# Redesigning a minibinder for a SUKH-4 immunity protein

The target is a SUKH-4 immunity protein from a toxin-antitoxin system in Pseudonocardiaceae, possibly just one domain of it.

Target sequence: MEPLELYEHSLSAPLDDLVVPSVQTMPPASVTSWRLPDADLRAYRRWGLPVIAPSELRPSFDAVIEDEDRVYYRLGTLSHADLVTAADTGTVEGFSTLETATVPRYWVNGSGALLVETAWRWYGVNTALRAAPFDDETYDRLDRFFELVREKDPTVGEDSLWWGLVEGW

The starting binder is a helical miniprotein of 69 residues: MKIYELFELVEELKKLSPEEFRKNMIKVHELIMEKKEEVYESPDATEEDFEEAFEVVRSFRKVFYERRQ

The two are predicted to dock like this:
């Protein structure tokens, strides 16, 4: 598939057509004990999350993080942050791993199901744009991806991880 | 390459003819991304290191948009 065809495909195709098994990470059975909304659990279990190299997204589904009275589940790492989902609500955040961070937490998605979709579309968009020539439209294509993310998830703004990835491309 | 040198390269892009800009912008972007990756993979990287790397990207992106029209 040509790079710009892959780009358009990544924006519009059903999620089942976007999954790439060689980079797919499925949750272990222990995730069934996590207190998450049913839609989020179904999404994690159906599609998993992509590995995005070199250090952008590494899924693991591997820990329970207790912070005072709140419980989070670690989904993996995203850039320099632990990617976590909150028990009960399923909201997704990044907890910075930088010891000097003045912003210890940042937003990702309003739900796990939206994270799953956004991550697979980003995998495709990022793959496509890395394969295409860098040209006058490259940043417009990245902005269009971010506009799509915001359309599907109104909780996403410029304080989000997704904007950080697009802006720093 | 050092961050201040990347900022200087971005400033030089502003002065190029349209054809020269197109020929040089790809290489300058590659150099910027190499530096950003170096920062992202550094175990000693600070918040200031990340902010400097992002500022170079923002500076490049601003020049890119200004030169399109």
């Amino acid at each position: 598939m040509e790079p710009l065809e892959l780009y358009e495909h990544s924006l519009s195709a059903p999620l089942d057509d976007l999954v790439v098994p060689s980079v797919q990470t499925m949750p272990p059975a222990s995730v069934t004990s996590w207190r998450l909304p049913d839609a989020d659990l179904r999404a994690y279990r159906r599609w998993g999350l992509p590995v995005i190299a070199p250090s952008e997204l590494r899924p693991s589904f591997d820990a329970v993080i207790e912070d005072e009275d709140r419980v989070y589940y670690r989904l993996g790492t995203l850039s320099h942050a632990d990617l976590v989902t909150a028990a009960d609500t399923g909201t997704v955040e990044g907890f910075s791993t930088l010891e000097t961070a003045t912003v210890p937490r940042y937003w990702v998605n309003g739900s796990g199901a939206l994270l799953v979709e956004t991550a697979w579309r980003w995998y495709g968009v990022n793959t496509a744009l890395r394969a295409a020539p860098f040209d006058d439209e490259t940043y417009d294509r990245l902005d269009r991806f971010f506009e799509l993310v915001r359309e599907k998830d109104p909780t996403v703004g410029e304080d989000s991880l997704w904007w950080g990835l697009v802006e720093g491309w | 390459m050092k961050i201040y040198e990347l900022f200087e390269l971005v400033e030089e892009l502003k002065k190029l003819s349209p054809e020269e800009f197109r020929k040089n912008m790809i290489k300058v972007h590659e150099l910027i991304m190499e530096k950003k990756e170096e920062v992202y993979e550094s175990p000693d990287a600070t918040e200031e290191d990340f902010e400097e790397a992002f500022e170079v990207v923002r500076s490049f992106r601003k020049v890119f948009y200004e030169r399109r029209q």

The site spans the target's helices and loops. It offers aromatic surface at Phe134, Tyr139 and Trp169, acidic side chains at Asp136, Asp143 and Glu167, and loops around Pro54, His80 and Thr102. The binder meets it with its second and third helices.

Every structure here is computed, and every binding outcome is a prediction from a modeled interface, with nothing measured. All replacements are in the binder. Each mutant is built on the best design so far, the incumbent, and compared with it.

1. Glutamate 41 to aspartate and phenylalanine 54 to tyrosine leave predicted affinity about where it was. The binder's Tyr54 still rests on the target's Gly168, adding contact with Gly164 and a hydrogen bond to Glu167. Asp41 hydrogen bonds to the target's Ser55, but the binder's Arg22 loses its salt bridge to Asp136. Gains and losses may cancel, and the starting design remains the incumbent.

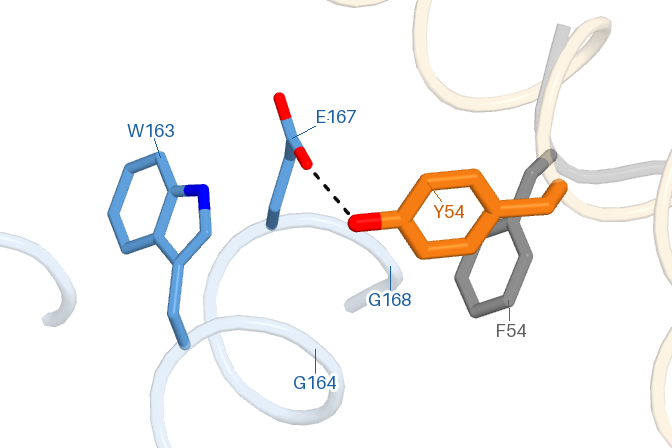
Phenylalanine 54 to tyrosine near the target's Trp163, Gly164, Glu167 and Gly168, with the old side chain gray, the new one orange and target residues blue. In every panel, a dashed line is a polar contact in that particular model; the text follows the consensus of the predictions, so the two can differ.

2. With phenylalanine 50 to histidine and phenylalanine 64 to lysine, the predicted change in binding is a large decrease. The original rings lie against the target's His80 and its Asp136 and Tyr139, respectively. The mutant cannot be placed reliably, so it is only an inference that making both patches more polar is costly.

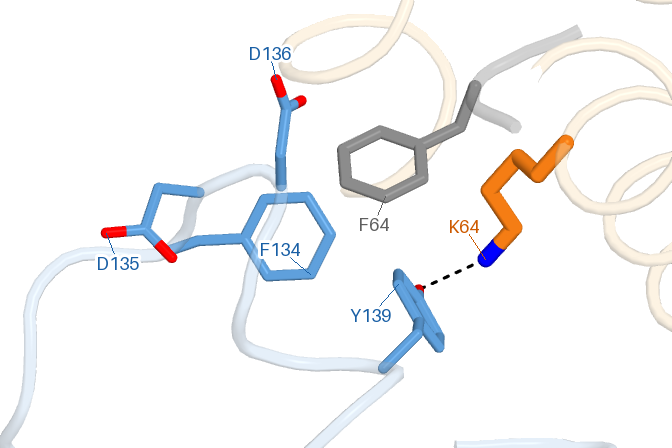
Phenylalanine 64 to lysine beside the target's Phe134, Asp136 and Tyr139.

3. Arginine 61 to valine and tyrosine 65 to asparagine weaken the modeled association. Val61 keeps contact with the target's Tyr139 but gives up arginine's salt bridge to Asp143 and hydrogen bond to the Val166 backbone. Asn65 makes no lasting contact, whereas tyrosine reached both Tyr139 and Asp143. The shorter side chains seem unable to span the gap.

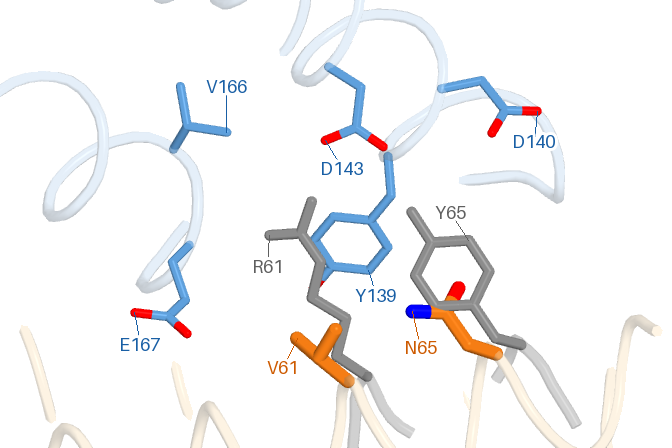
Arginine 61 to valine and tyrosine 65 to asparagine, with the target's Tyr139, Asp143 and Val166.

4. After phenylalanine 64 to proline and tyrosine 65 to phenylalanine, predicted affinity is essentially neither gained nor lost. Pro64 touches the target's Asp136 but not Tyr139, and Phe65 leaves Tyr139 and Asp143 for Asp140. Proline usually disrupts a helix, so the tolerance may reflect its place near the chain's end. The incumbent stays.

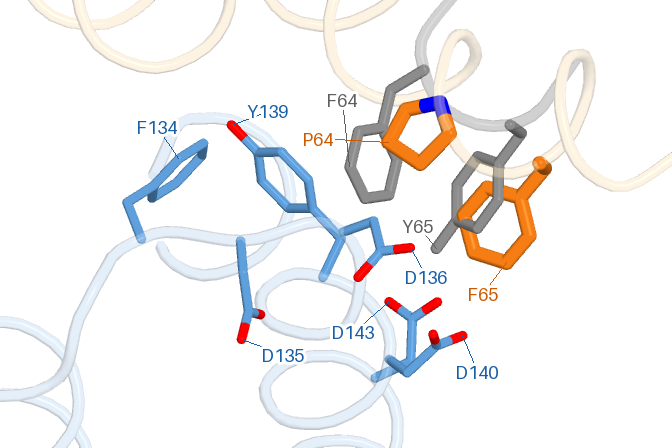
Phenylalanine 64 to proline and tyrosine 65 to phenylalanine, near the target's Asp136, Tyr139, Asp140 and Asp143.

5. Glutamate 41 to glutamine and valine 57 to glutamine diminish predicted affinity. Glu41 only grazes the target's Pro54, while Val57 sits against Gly168. A longer, polar side chain may fit poorly so close to the target's backbone, but the mutant has no dependable pose to confirm this.

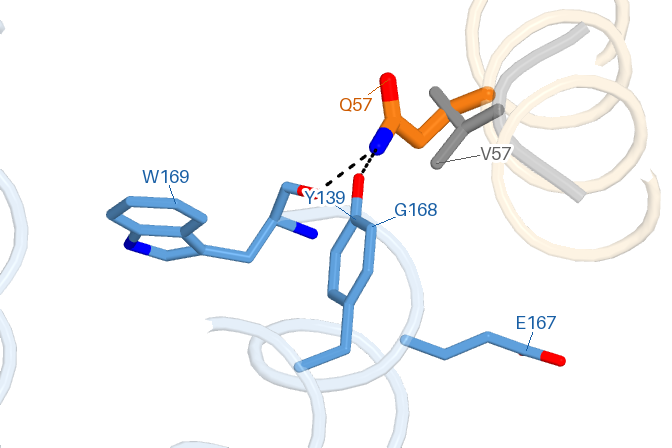
Valine 57 to glutamine beside the target's Glu167, Gly168 and Trp169.

6. For methionine 33 to glutamine, glutamate 41 to phenylalanine, arginine 58 to glutamine and arginine 61 to asparagine, computed binding drops sharply. The replacements remove the methionine lying on the target's Trp169 and the arginines paired with Glu167 and Asp143. The mutant's placement is uncertain, and no single change can be blamed.

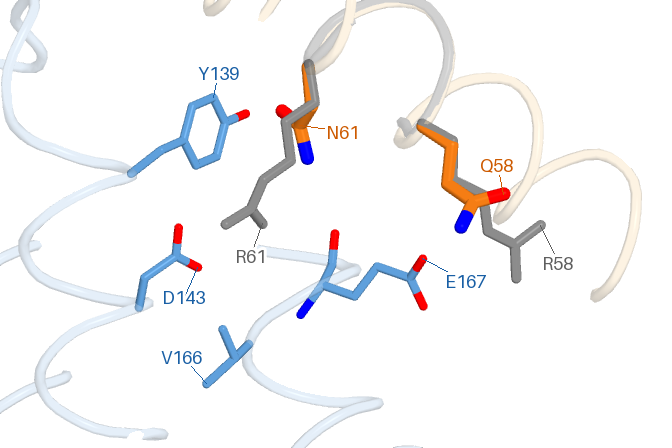
Arginine 58 to glutamine and arginine 61 to asparagine, laid onto the earlier design's pose near the target's Tyr139, Asp143 and Glu167.

7. Phenylalanine 50 to leucine and arginine 68 to methionine greatly strengthen the modeled association. Leu50 keeps the target's His80 and also reaches Leu98. Met68 stays against Asp136, though without arginine's backbone hydrogen bond there or its salt bridge to Asp140. Elsewhere, the binder's Tyr40 backbone bonds to His80, and its Phe64 meets Phe134. Better nonpolar packing may outweigh the lost polar links, though neither replacement is tested alone. Both carry forward in the new incumbent.

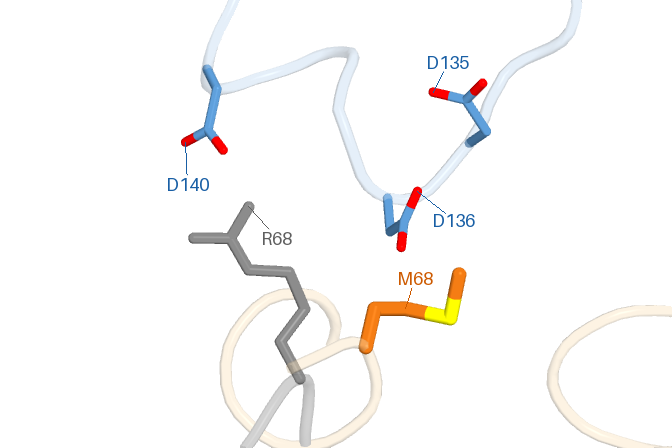
Arginine 68 to methionine, with the target's Asp135, Asp136 and Asp140.

8. As a result of phenylalanine 60 to isoleucine and tyrosine 65 to valine, much predicted affinity is lost. Phe60 lies against the target's Phe134 and Tyr139, and isoleucine holds on to neither. Val65 still touches Tyr139 but cannot hydrogen bond to Asp143. Since mutant 4 does without that bond, the missing ring at 60 is the likelier cause.

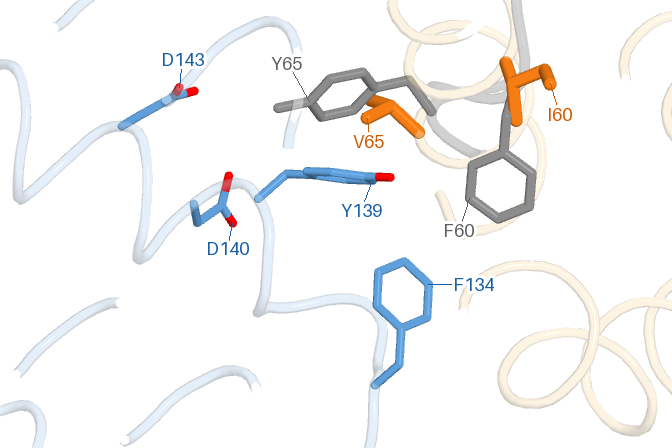
Phenylalanine 60 to isoleucine and tyrosine 65 to valine, near the target's Phe134, Tyr139 and Asp143.

9. Alanine 45 to phenylalanine and arginine 58 to histidine leave predicted affinity far below the incumbent's. Phe45, in a binder loop, presses on the target's His80 and Leu98, which alanine only brushes. His58 loses the salt bridge to Glu167, although the binder's Arg61 picks one up. The binder's Glu37 also parts from Arg130, and its Glu41 from Pro54, so the bulky ring may be displacing the second helix.

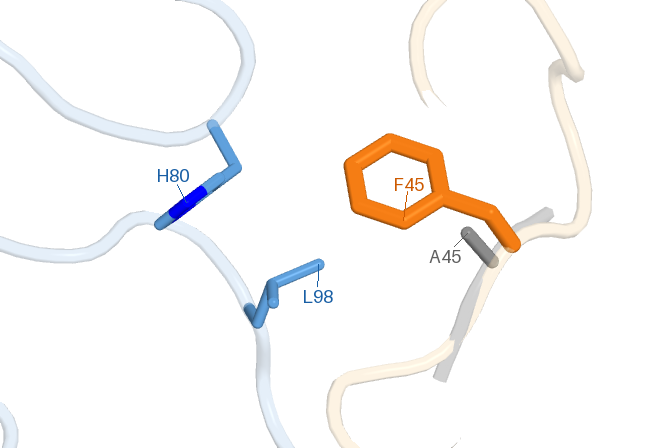
Alanine 45 to phenylalanine beside the target's His80 and Leu98.

10. With tyrosine 40 to glutamine and glutamate 47 to threonine, the expected change in binding is a decrease. Gln40 keeps the backbone bond to the target's His80 but leaves Ser79. Glu47 lies along the target's Ala101 and Thr102, bonding to both the backbone and side chain of Thr102, whereas the shorter Thr47 bonds to Thr100. The binder's Glu51 finds Thr102 instead, but its Arg58 and Tyr65 lose their polar links to Glu167 and Asp143.

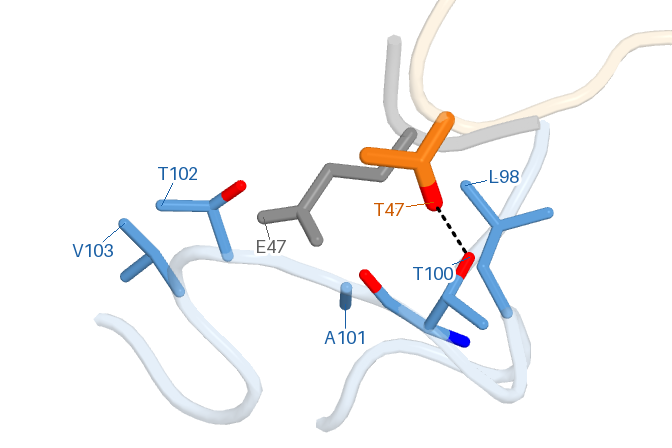
Glutamate 47 to threonine at the target's Thr100, Ala101 and Thr102.

11. Phenylalanine 54 to serine and phenylalanine 60 to leucine greatly weaken the modeled association. One ring covers the target's Glu167 and Gly168, the other Phe134 and Tyr139. No trustworthy pose emerges, plausibly because the smaller side chains leave both surfaces poorly covered.

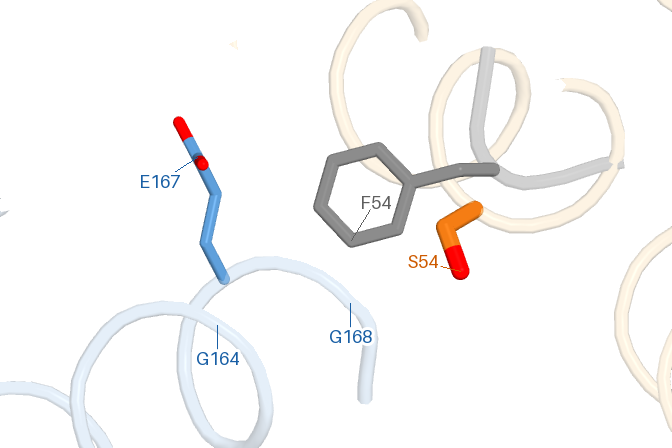
Phenylalanine 54 to serine near the target's Gly164, Glu167 and Gly168.

12. Alanine 45 to glutamate and glutamate 47 to serine cost a great deal of predicted affinity. Glu45 gains a hydrogen bond to the target's His80, and Ser47 bonds to the Thr100 backbone. These apparently cannot replace the hold that Glu47 has on Ala101 and Thr102.

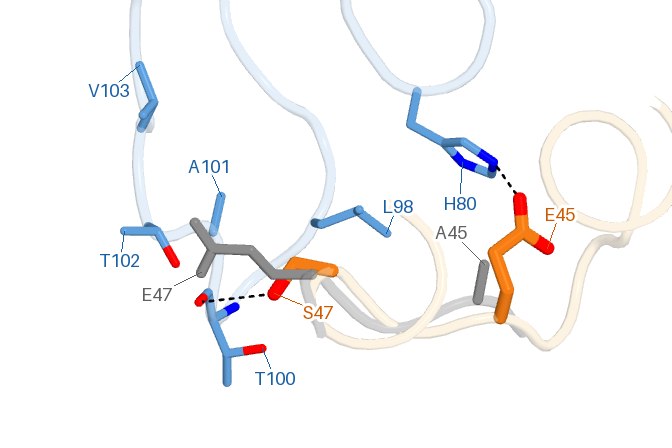
Alanine 45 to glutamate and glutamate 47 to serine, with the target's His80, Thr100, Ala101 and Thr102.

13. Glutamate 37 to aspartate and phenylalanine 60 to methionine diminish predicted affinity. Asp37 preserves both the contact with the target's Pro54 and the salt bridge to Arg130. Met60, however, loses Phe134 and hardly reaches Tyr139, again suggesting that this spot favors a ring. The binder's Lys36 also comes near Arg130, a potentially repulsive pairing.

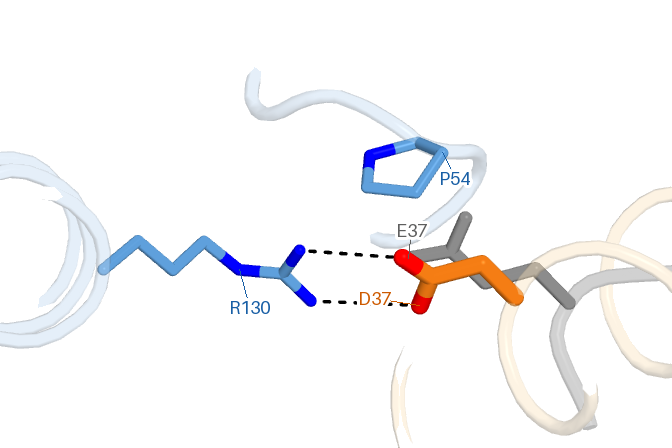
Glutamate 37 to aspartate beside the target's Pro54 and Arg130.

14. For alanine 45 to glutamate and glutamate 47 to lysine, computed binding shows a large decrease. This time Glu45 only skims the target's His80 and Leu98. Lys47 rests on Leu98 and makes no bond to Thr102. Lysine has ample length, but unlike glutamate it cannot accept hydrogen bonds at its tip, which may be what this loop needs.

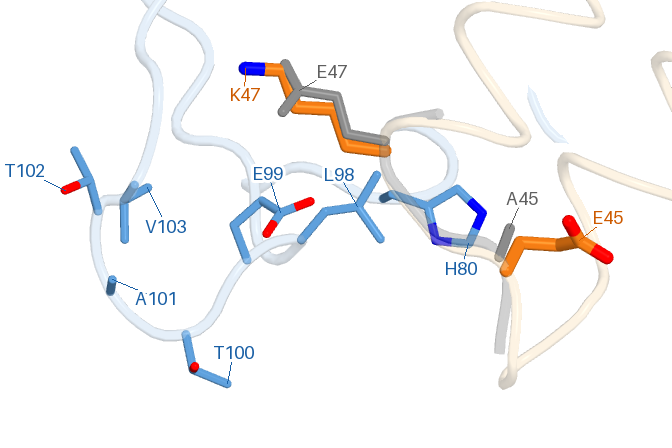
Alanine 45 to glutamate and glutamate 47 to lysine, near the target's His80, Leu98 and Thr102.

15. Glutamate 37 to aspartate, glutamate 38 to alanine, leucine 50 to tyrosine and arginine 58 to glutamine strengthen the modeled association. Asp37 and Tyr50 keep their predecessors' target partners, and position 38 stays out of contact. Gln58 trades the salt bridge with the target's Glu167 for a bond to its backbone. The binder's Tyr40 gains Glu56 and its Phe54 gains Trp163, while the hydrogen bonds from its His29 to Trp169 and its Tyr40 to His80 disappear. The contacts single out no cause, and all four replacements enter the incumbent.

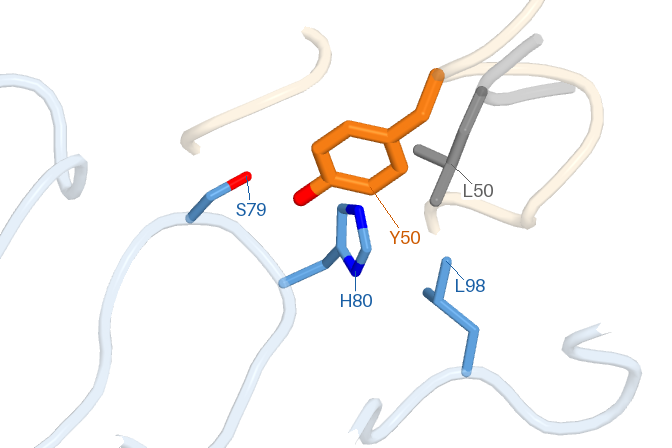
Leucine 50 to tyrosine, with the target's Ser79, His80 and Leu98.

16. After aspartate 37 to proline, glutamate 47 to phenylalanine, phenylalanine 54 to aspartate and valine 57 to alanine, much predicted affinity is lost. Pro37 gives up the salt bridge to the target's Arg130, and Phe47 touches Leu98 and Ala101 without bonding to Thr102. Asp54 brings negative charge toward Glu167 and makes no stable contact, while Ala57 keeps Gly168 but loses Trp169. Any of these could contribute.

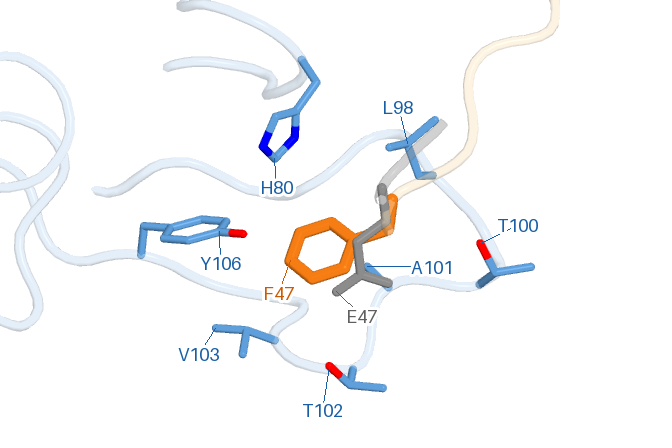
Glutamate 47 to phenylalanine near the target's Leu98, Ala101 and Thr102.

17. Aspartate 37 to serine, glutamate 47 to leucine, tyrosine 50 to threonine and arginine 61 to leucine sharply diminish predicted affinity. The mutant has no convincing pose. It lacks the groups that bond to the target's Arg130, Thr102, Val166 and Glu167, as well as the ring against His80 and Leu98, so the loss may be cumulative.

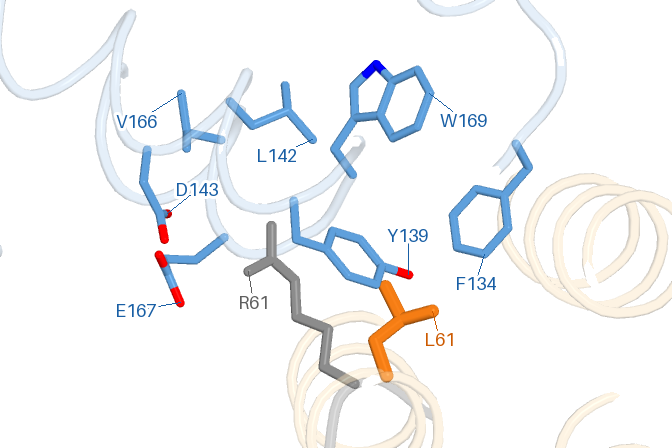
Arginine 61 to leucine, laid onto the earlier design's pose near the target's Tyr139, Asp143, Val166 and Glu167.

18. With histidine 29 to methionine and methionine 33 to tyrosine, the predicted change in binding is a large decrease. Both original residues lean on the target's Trp169, and His29 also meets Phe134. Exchanging ring and flexible chain may spoil a close fit, though the mutant's position is too uncertain to tell.

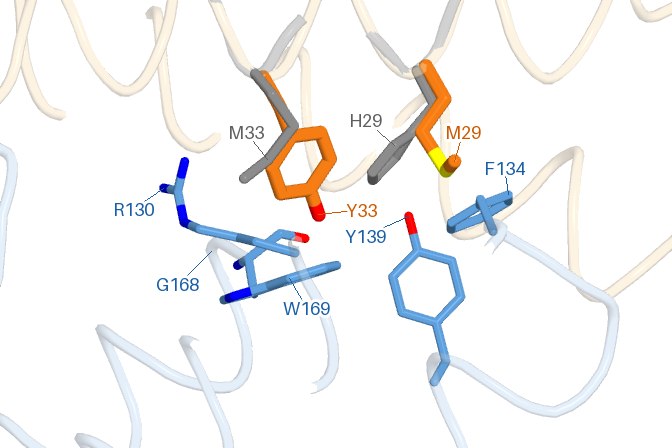
Histidine 29 to methionine and methionine 33 to tyrosine, laid onto the earlier design's pose near the target's Phe134 and Trp169.

19. Isoleucine 26 to valine and tyrosine 40 to glutamine strengthen the modeled association. Val26, like isoleucine, scarcely meets the target's Phe134. Gln40 leaves Ser79, lies against Ser55 and Glu56, and hydrogen bonds to the Pro54 backbone, while the binder's Lys36 settles on Gly168. The new bond is a plausible source of the gain. Gln40 does not make it in mutant 10, which also lacks Glu47, so context appears to matter. Both replacements are kept.

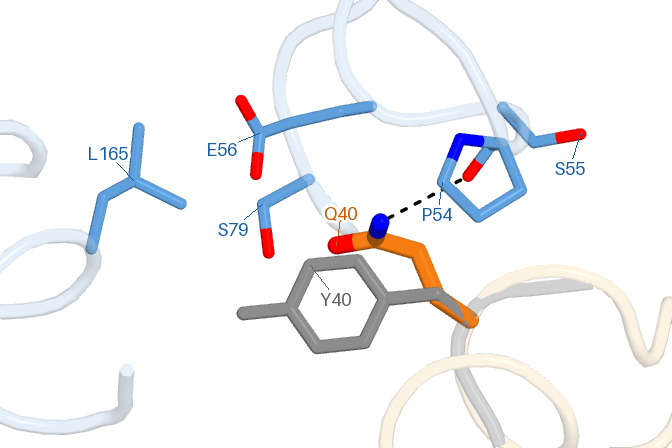
Tyrosine 40 to glutamine, with the target's Pro54, Ser55, Glu56 and Ser79.

Mutant 19 is the best design overall, with a confidently modeled interface and much stronger predicted binding than the start. It carries Val26, Asp37, Ala38, Gln40, Tyr50, Gln58 and Met68.

Final sequence: MKIYELFELVEELKKLSPEEFRKNMVKVHELIMEKKDAVQESPDATEEDYEEAFEVVQSFRKVFYERMQ

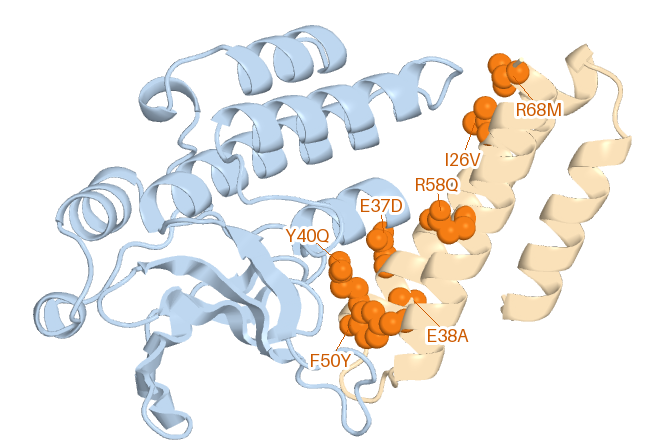
The whole final complex, with the target pale blue, the binder pale orange and side chains that differ from the start as orange spheres.

## What this target wants from a binder

Because replacements come in groups, preferences at single positions are inferences. At the target's aromatic surface, the predictions favor keeping the binder's Phe60 against Phe134 and Tyr139, and its His29 and Met33 against Trp169. Around the target's Gly168, they favor an aromatic ring at binder position 54 and a compact valine at 57. Leucine or tyrosine at 50 suits the target's His80 and Leu98.

The favored polar anchors are the binder's Glu47 at the target's Thr102, its Arg61 at Val166 and Glu167, and an acidic residue at 37 facing Arg130. Glutamine at 40 can reach the backbone of the target's Pro54. Not every salt bridge appears necessary, since Gln58 and Met68 both occur in mutants predicted to improve, and positions 64 and 65 tolerate some change.

The predictions argue against replacing Glu47 or Arg61, putting a nonaromatic side chain at 60 or a small polar one at 54, and enlarging Ala45. New contacts elsewhere do not make up for those changes in any mutant modeled here.